# Designing a minibinder for a Bacillota DNA glycosylase/AP lyase H2TH domain protein

The binder covers a helical face and neighbouring cysteine-rich loops on its target, a DNA glycosylase/AP lyase H2TH DNA-binding domain-containing protein from Bacillota. Every structure and binding effect here is computed, not measured.

Target sequence: MLDKARSKIDPLSDKFDFEYFKSLYSEEEKKISIKEFLATKQRIPGLGNGVLQDILFIAKIHPRRKMGTLSKEEFFALYTCVKNTLKEMTDKGGRDTEKDLFGNNGGYCTKLSAKTINDPCKVCEGNIIKEAYMGGNIYYCPNCQKK

Starting binder, 64 residues: VARRYTEAEVERRADELAERFRREGVSPEEIERRGQNVEARFRFENERYREQRRLYEAYLRKNQ

Structure prediction before any mutation:
């Protein structure tokens, strides 16, 4: 029991399956936002503020949306977006908003970031919103991402 | 067939964008090109949505 409370599985590991992802969510999490769930308490190692923006864009979920309002299908989709997006970012050498030790930008082209804030939404061409929230900036498309 | 965006929604959005681009002075040729890109992006999102539903339905069958 105690070891499980301290152990967090790397999202790129095969051990980070949907049953494990479900185990991170309980009654306590119903009232917190998706951003708080994904990016706090080290629930998902390596998933920080810059990473979550594109995950939520692909899943079409607003970062302020409460966890308890997700349908079962939306929750499953969130899991697959976490896995697939982190895998792609890693395979491409990180996000285009960060540099490696040699000063090279990552090869993953961010959809929602400080780099793209002045660009239209990659899907609907609407305006992207930037807001301060929970100690950092969130970027989202209000037309595409359901609150 | 499962989809995130209906054909009517795609057409409405394309019409809205074409009108905006016209007001901004964008040429008719560029408006047509941008409209084709918008349609392609919505079509891609529908394909992504169908695949996600397929994965979810497979999960449900395995874990019934």
């Amino acid at each position: 029991m105690l070891d499980k409370a301290r152990s967090k599985i790397d999202p790129l590991s095969d051990k980070f399956d949907f049953e494990y992802f479900k185990s991170l969510y309980s009654e306590e999490e119903k009232k917190i936002s998706i951003k708080e769930f994904l990016a706090t308490k080290q629930r998902i190692p390596g998933l920080g503020n810059g990473v979550l923006q594109d995950i939520l864009f692909i899943a079409k979920i607003h970062p302020r949306r409460k966890m308890g309002t997700l349908s079962k299908e939306e929750f499953f989709a969130l899991y697959t977006c976490v896995k697939n997006t982190l895998k792609e970012m890693t395979d491409k050498g990180g996000r285009d908003t960060e540099k490696d030790l040699f000063g090279n930008n990552g090869g993953y082209c961010t959809k929602l970031s400080a780099k793209t804030i002045n660009d239209p939404c990659k899907v609907c061409e609407g305006n992207i919103i930037k807001e301060a929230y929970m100690g950092g900036n969130i970027y989202y498309c209000p037309n595409c991402q359901k609150k | 067939v499962a989809r995130r965006y209906t054909e009517a929604e795609v057409e409405r959005r394309a019409d809205e964008l074409a009108e905006r681009f016209r007001r901004e002075g964008v040429s008719p040729e560029e408006i047509e090109r941008r409209g084709q890109n918008v349609e392609a992006r919505f079509r891609f999102e529908n394909e992504r949505y169908r695949e996600q539903r397929r994965l979810y339905e497979a999960y449900l069958r395995k874990n019934q």

The binder's second helix runs from the target's Lys122–Glu125 loop, past Lys60, to the helix carrying Glu73, Phe76 and Thr80. Each design makes replacements in the parent, the best binder so far, and is compared with it.

## Design 1: p.Phe42Leu + p.Tyr56Phe

Q: What happens to binding if we go with p.Phe42Leu + p.Tyr56Phe?

A: Predicted binding gets weaker. In helix 2, Phe42 rests on target Val123 and Cys124, whereas the smaller leucine only grazes Val123. Phe56 keeps tyrosine's packing against target Lys72, Glu73 and Phe76. Either replacement could be responsible, and neither is kept.

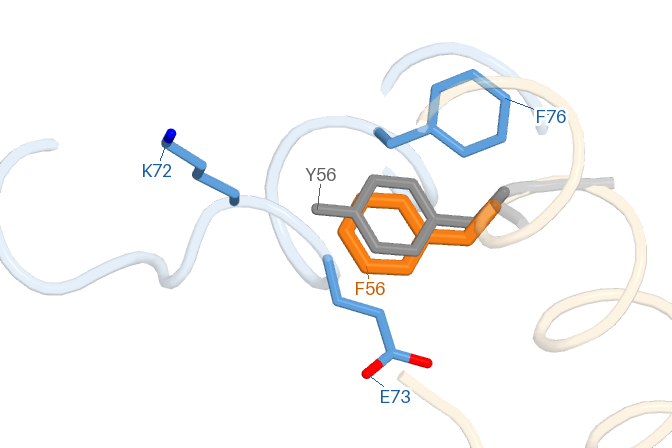
p.Tyr56Phe beside target Lys72, Glu73 and Phe76, with the old side chain gray, the new one orange and target residues blue. Here and below, any dashes link polar atoms that lie close in one sampled model; a bond that most other predictions lack is treated as absent in the text.

## Design 2: p.Leu55Val + p.Tyr59Val

Q: Is my colleague right that p.Leu55Val + p.Tyr59Val binds more poorly than the parent?

A: Yes, much more poorly in the prediction, with no reliable placement. Late in helix 2, Leu55 brushes target Phe76, while Tyr59 packs against target Phe18 and Phe76 and hydrogen-bonds to Glu19 and Lys22. Valine lacks tyrosine's reach and hydroxyl and suits helices poorly, so both replacements are suspect. The parent stays.

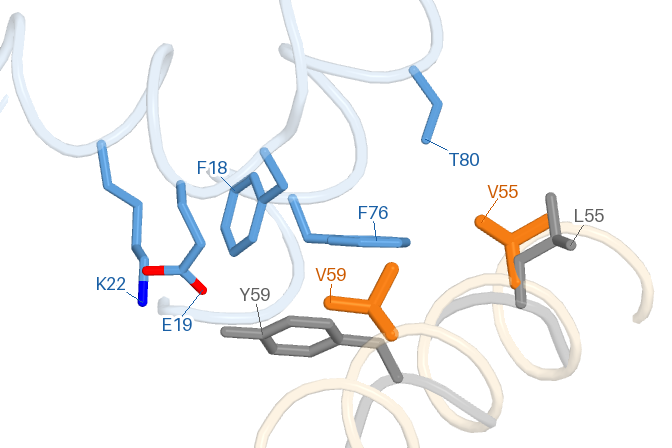
p.Leu55Val + p.Tyr59Val laid onto the parent's pose, near target Phe18, Glu19, Lys22 and Phe76.

## Design 3: p.Leu17Tyr + p.Arg41Gln

Q: So if I introduce p.Leu17Tyr + p.Arg41Gln, does binding go down?

A: Yes, predicted binding drops. Arg41, in helix 2, forms a salt bridge with target Glu125 and hydrogen-bonds to the backbone of Lys122 and Val123. Neutral glutamine retains only Val123 packing. In helix 1, residue 17 trades target Glu125 for Cys124. The lost polar contacts may matter most, but the pair is discarded without being separated.

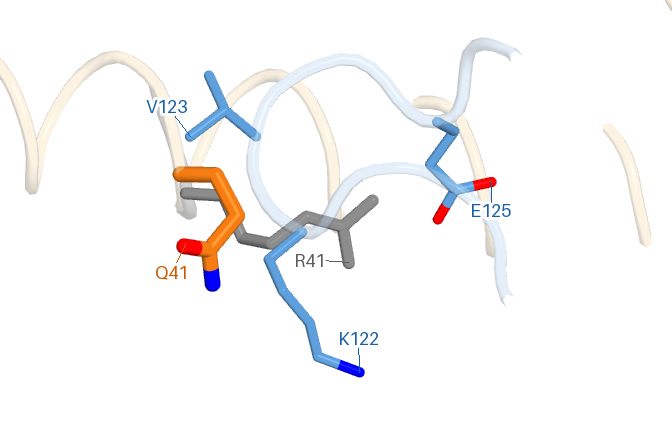
p.Arg41Gln beside target Lys122, Val123 and Glu125.

## Design 4: p.Arg13Met + p.Glu45Gln

Q: What happens with p.Arg13Met + p.Glu45Gln?

A: Predicted binding gets much weaker, and no dependable pose emerges. Arg13, in helix 1, only skims target Cys124 and Asn143. Glu45, in helix 2, packs against target Val123 and forms a salt bridge with Lys60, which glutamine cannot do. That is a plausible but unisolated cause. Both are dropped.

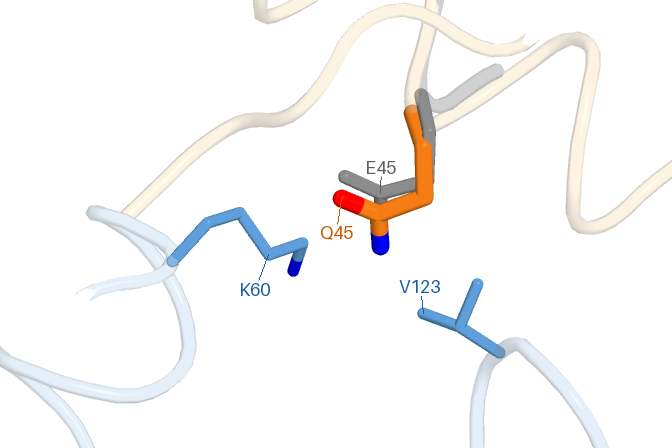
p.Glu45Gln laid onto the parent's pose, beside target Lys60 and Val123.

## Design 5: p.Arg13Leu + p.Gln52His

Q: Does p.Arg13Leu + p.Gln52His bind more poorly, as my colleague thinks?

A: No, it is predicted to bind more strongly. Leu13 settles against target Asn143. In helix 2, His52 preserves glutamine's packing on target Ala77 and Thr80 and its hydrogen bond to Thr80, and its ring adds contact with Phe76.

Elsewhere, binder Val1 gains backbone hydrogen bonds with target Ile58 and Ala59, binder Arg20 bonds to the target's Glu125 backbone, and binder Arg41 stops packing against target Lys122. Neither replacement can be credited alone. This becomes the parent.

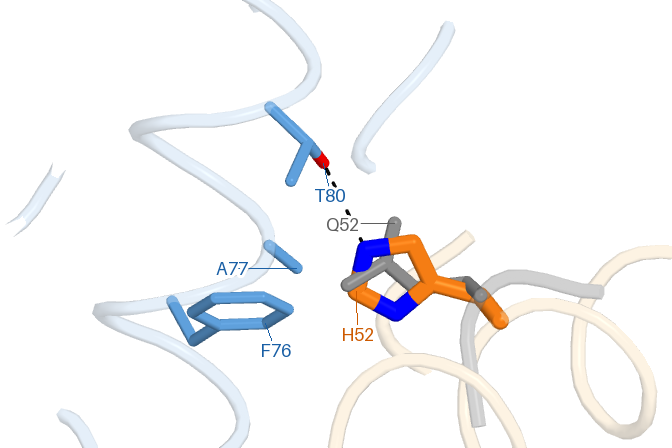
p.Gln52His beside target Phe76, Ala77 and Thr80.

## Design 6: p.Ala2Gly

Q: If I introduce p.Ala2Gly, does binding go down?

A: No, predicted binding goes up. In the N-terminal loop, glycine gives up alanine's packing against target Ile61 and Glu74 but keeps the backbone hydrogen bond to Ala59. Binder Val1 loses its bond to that alanine, while binder Tyr49 gains packing and a hydrogen bond with target Glu73. Glycine's flexibility may let the binder seat better. This is the new parent.

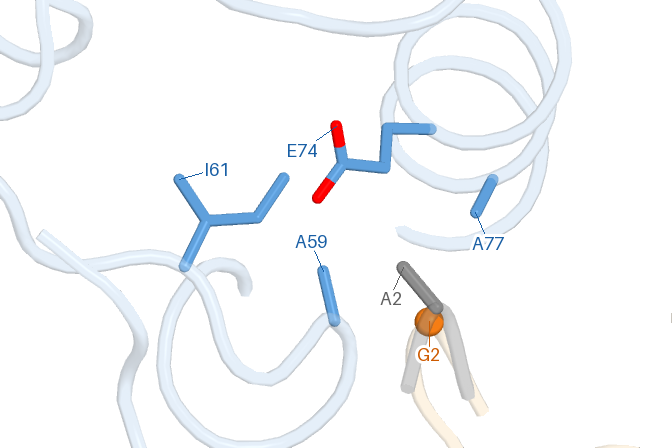
p.Ala2Gly beside target Ala59, Ile61 and Glu74.

## Design 7: p.Tyr5Phe + p.Tyr56Phe

Q: What does p.Tyr5Phe + p.Tyr56Phe do to binding?

A: Predicted binding weakens sharply, leaving no trustworthy pose. In the parent, loop residue Tyr5 lies against target Cys144, and Tyr56 against target Lys72, Glu73 and Phe76. Each replacement removes only a hydroxyl, so these contacts do not explain the loss. Neither is kept.

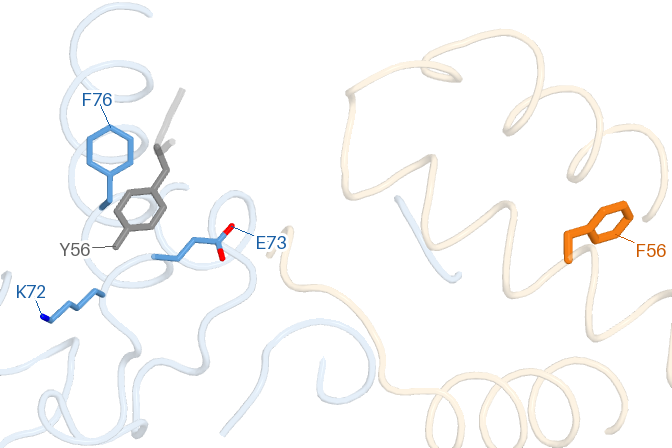
p.Tyr56Phe laid onto the parent's pose, beside target Lys72, Glu73 and Phe76.

## Design 8: p.Arg3Leu

Q: My colleague expects p.Arg3Leu to bind more poorly. Do you agree?

A: Yes, the predicted loss is large. Arg3 packs against target Lys60 and hydrogen-bonds to the Cys144 backbone, whereas leucine makes no lasting contact. Binder Gly2 and Tyr5 also lose their holds on target Ala59 and Cys144, suggesting that arginine anchors the whole loop. The parent stays.

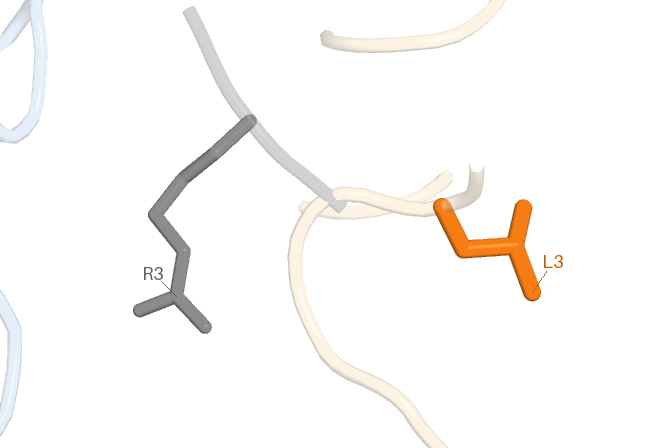
p.Arg3Leu with the parent laid onto the new pose, and no target residue close enough to draw.

## Design 9: p.Tyr56Phe

Q: If I introduce p.Tyr56Phe alone, does binding go down?

A: Yes, predicted binding falls steeply. The pose shifts: residue 56 leaves target Lys72, Glu73 and Phe76 for Leu2, and binder Gly2 loses its bond to target Ala59. The hydroxyl may suit these charged surroundings, although phenylalanine held the original contacts in design 1, so the reason is uncertain. Tyr56 stays.

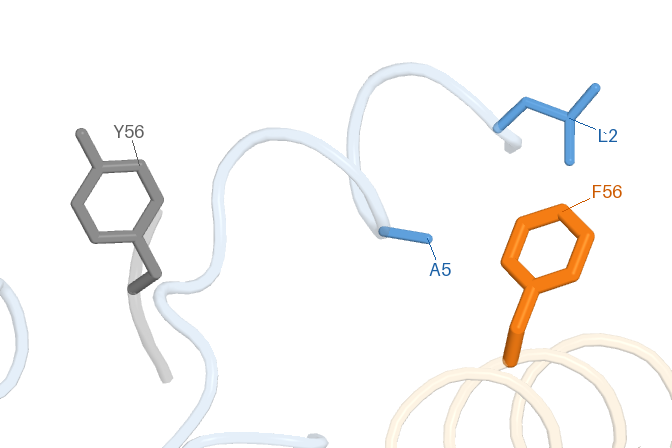
p.Tyr56Phe with the parent laid onto the new pose, near target Leu2 and Ala5.

## Design 10: p.Val10Ile

Q: What happens if we go with p.Val10Ile?

A: Predicted binding gets much weaker. Neither side chain at this helix 1 position steadily touches the target, and binder Val38 even gains packing on target Cys124. The contacts offer no explanation, though extra bulk might disturb the binder's own packing. Val10 stays.

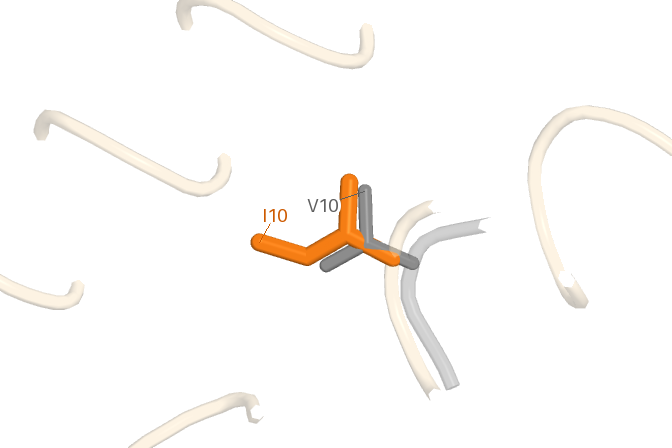
p.Val10Ile, with no target residue close enough to draw.

## Design 11: p.Tyr5Phe

Q: Is my colleague right that p.Tyr5Phe binds more poorly?

A: No, predicted binding is comparable. The ring still lies against target Cys144 and adds contact with Lys60, while binder Val1 picks up target Cys81. This hydroxyl appears dispensable, which points to p.Tyr56Phe as the problem in design 7. With no clear gain, the parent stays.

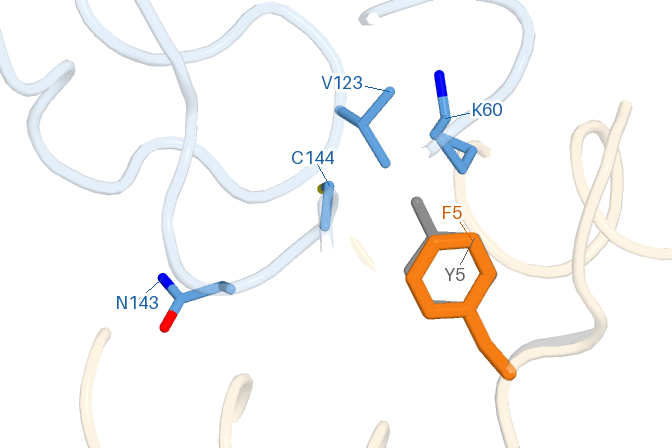
p.Tyr5Phe beside target Lys60, Val123, Asn143 and Cys144.

## Design 12: p.Tyr5Leu

Q: So does binding go down with p.Tyr5Leu?

A: Yes, predicted binding drops sharply. Leucine loses target Cys144 and merely brushes Val123. Since phenylalanine is tolerated, this position seems to need a broad aromatic ring rather than just a hydrophobic group. Tyr5 stays.

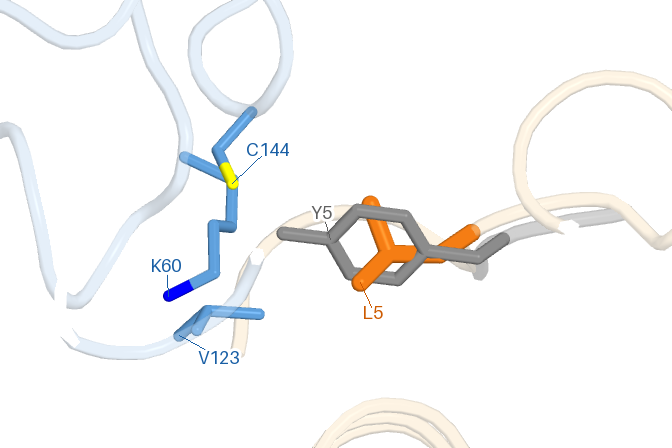
p.Tyr5Leu beside target Lys60, Val123 and Cys144.

## Design 13: p.Phe44Ala

Q: What happens to binding with p.Phe44Ala?

A: Nothing really; the prediction is roughly unchanged. Although in helix 2, neither residue makes sustained target contact, which probably makes the ring expendable. The parent stays.

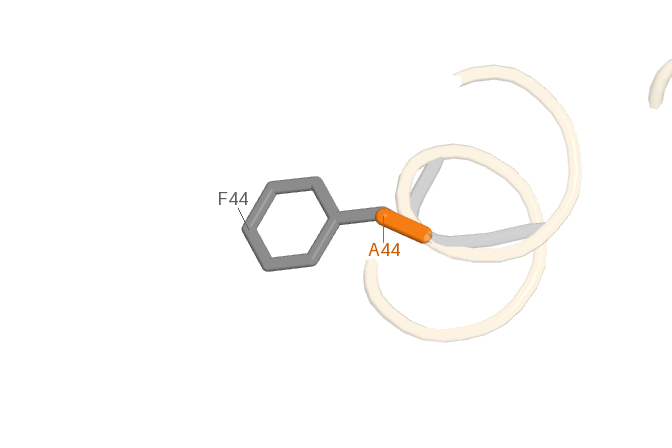
p.Phe44Ala, with no target residue close enough to draw.

## Design 14: p.Glu7Arg

Q: Does p.Glu7Arg bind more poorly, as my colleague believes?

A: Yes, according to the prediction. This helix 1 position has no steady target contact before or after, so direct contacts cannot account for it. Reversing the charge might destabilise the start of the helix. Glu7 stays.

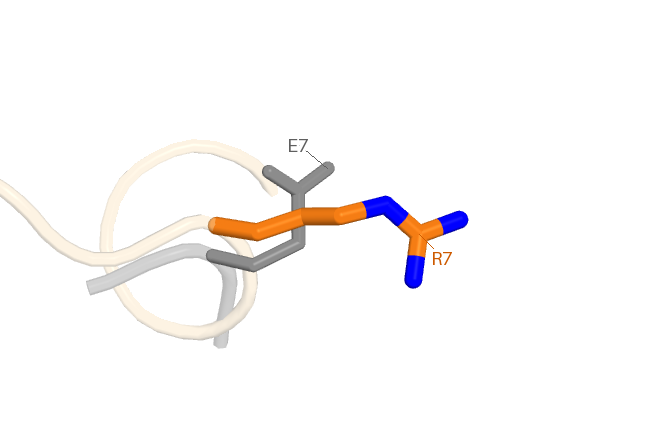
p.Glu7Arg, with no target residue close enough to draw.

## Design 15: p.Leu13Pro

Q: If I introduce p.Leu13Pro, does binding go down?

A: Yes, predicted binding falls a long way. Leucine's packing on target Asn143 gives way to a glancing contact with Cys124. The pose shifts, and binder Gly2 and Arg20 lose their hydrogen bonds to the target backbone. Proline, lacking a backbone NH, probably distorts helix 1. Leu13 stays.

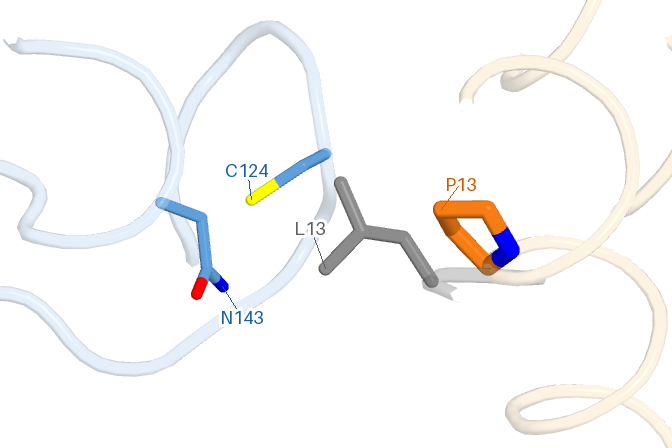
p.Leu13Pro beside target Cys124 and Asn143.

## Design 16: p.Glu45Phe + p.Tyr56Phe

Q: What happens if we go with p.Glu45Phe + p.Tyr56Phe?

A: Predicted binding gets much weaker, with no convincing placement. Phe45 cannot form the salt bridge to target Lys60, but p.Tyr56Phe is already damaging alone, so this says little about position 45. Neither is kept.

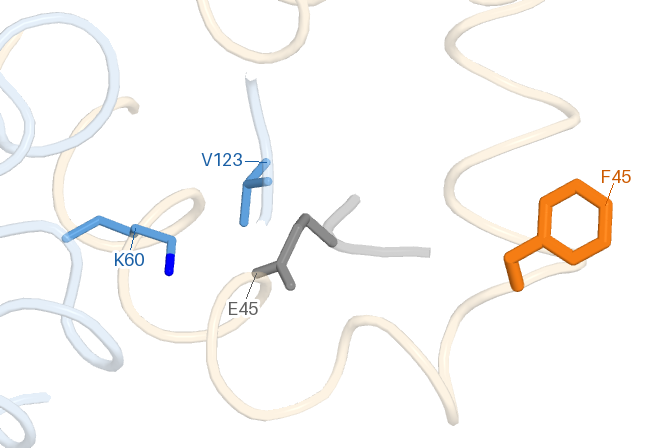
p.Glu45Phe laid onto the parent's pose, beside target Lys60 and Val123.

## Design 17: p.Glu45Gly

Q: My colleague thinks p.Glu45Gly binds more poorly. What is your opinion?

A: The prediction agrees, by a wide margin. The binder takes a different pose, with residue 45 leaving target Lys60 and Val123 and only grazing Asp10. Glycine may loosen the helix, but every replacement tried here removes the negative charge, suggesting that the salt bridge matters. Glu45 stays.

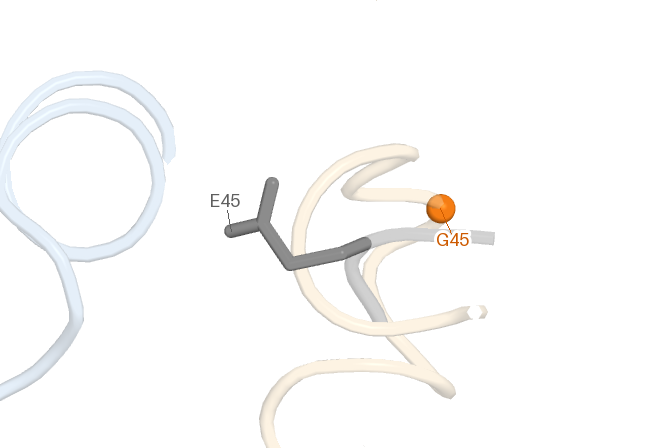
p.Glu45Gly with the parent laid onto the new pose, and no target residue close enough to draw.

## The final binder

The best overall is design 6, carrying p.Ala2Gly + p.Arg13Leu + p.Gln52His. It is predicted to bind far better than the starting binder, with a confidently modelled interface.

Final sequence: VGRRYTEAEVERLADELAERFRREGVSPEEIERRGQNVEARFRFENERYREHRRLYEAYLRKNQ

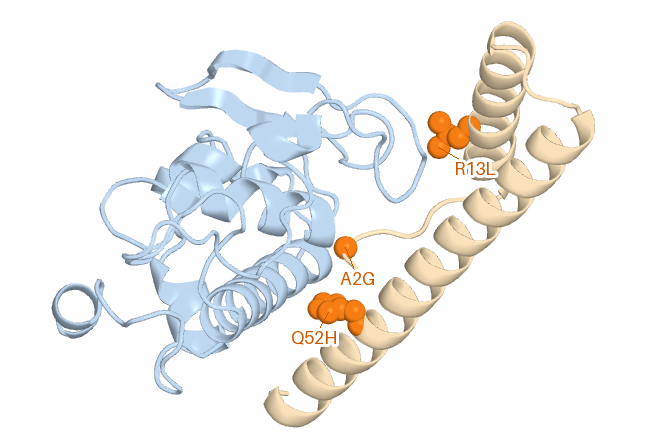
The final complex, with the target pale blue, the binder pale orange and side chains differing from the start as orange spheres.

## What this target wants

The predictions favor an anchored N-terminal loop on the binder: glycine at 2 bonding to target Ala59, arginine at 3 reaching the target's Cys144 backbone, and an aromatic ring at 5.

In helix 2, they favor Glu45 opposite target Lys60, and tyrosine at 56 against target Lys72, Glu73 and Phe76. Binder Leu13 and His52, adopted together, pack against target Asn143 and the Phe76–Thr80 patch respectively. Binder Arg41 and Phe42 at the target's Lys122–Glu125 loop, and Tyr59 near target Phe18, also look worth keeping, though each was changed only in a pair.

The predictions argue against leucine at 3 or 5, proline at 13, removing the charge at 45 and phenylalanine at 56. Positions away from the target also need care: alanine is tolerated at 44, but isoleucine at 10 and arginine at 7 both weaken predicted binding.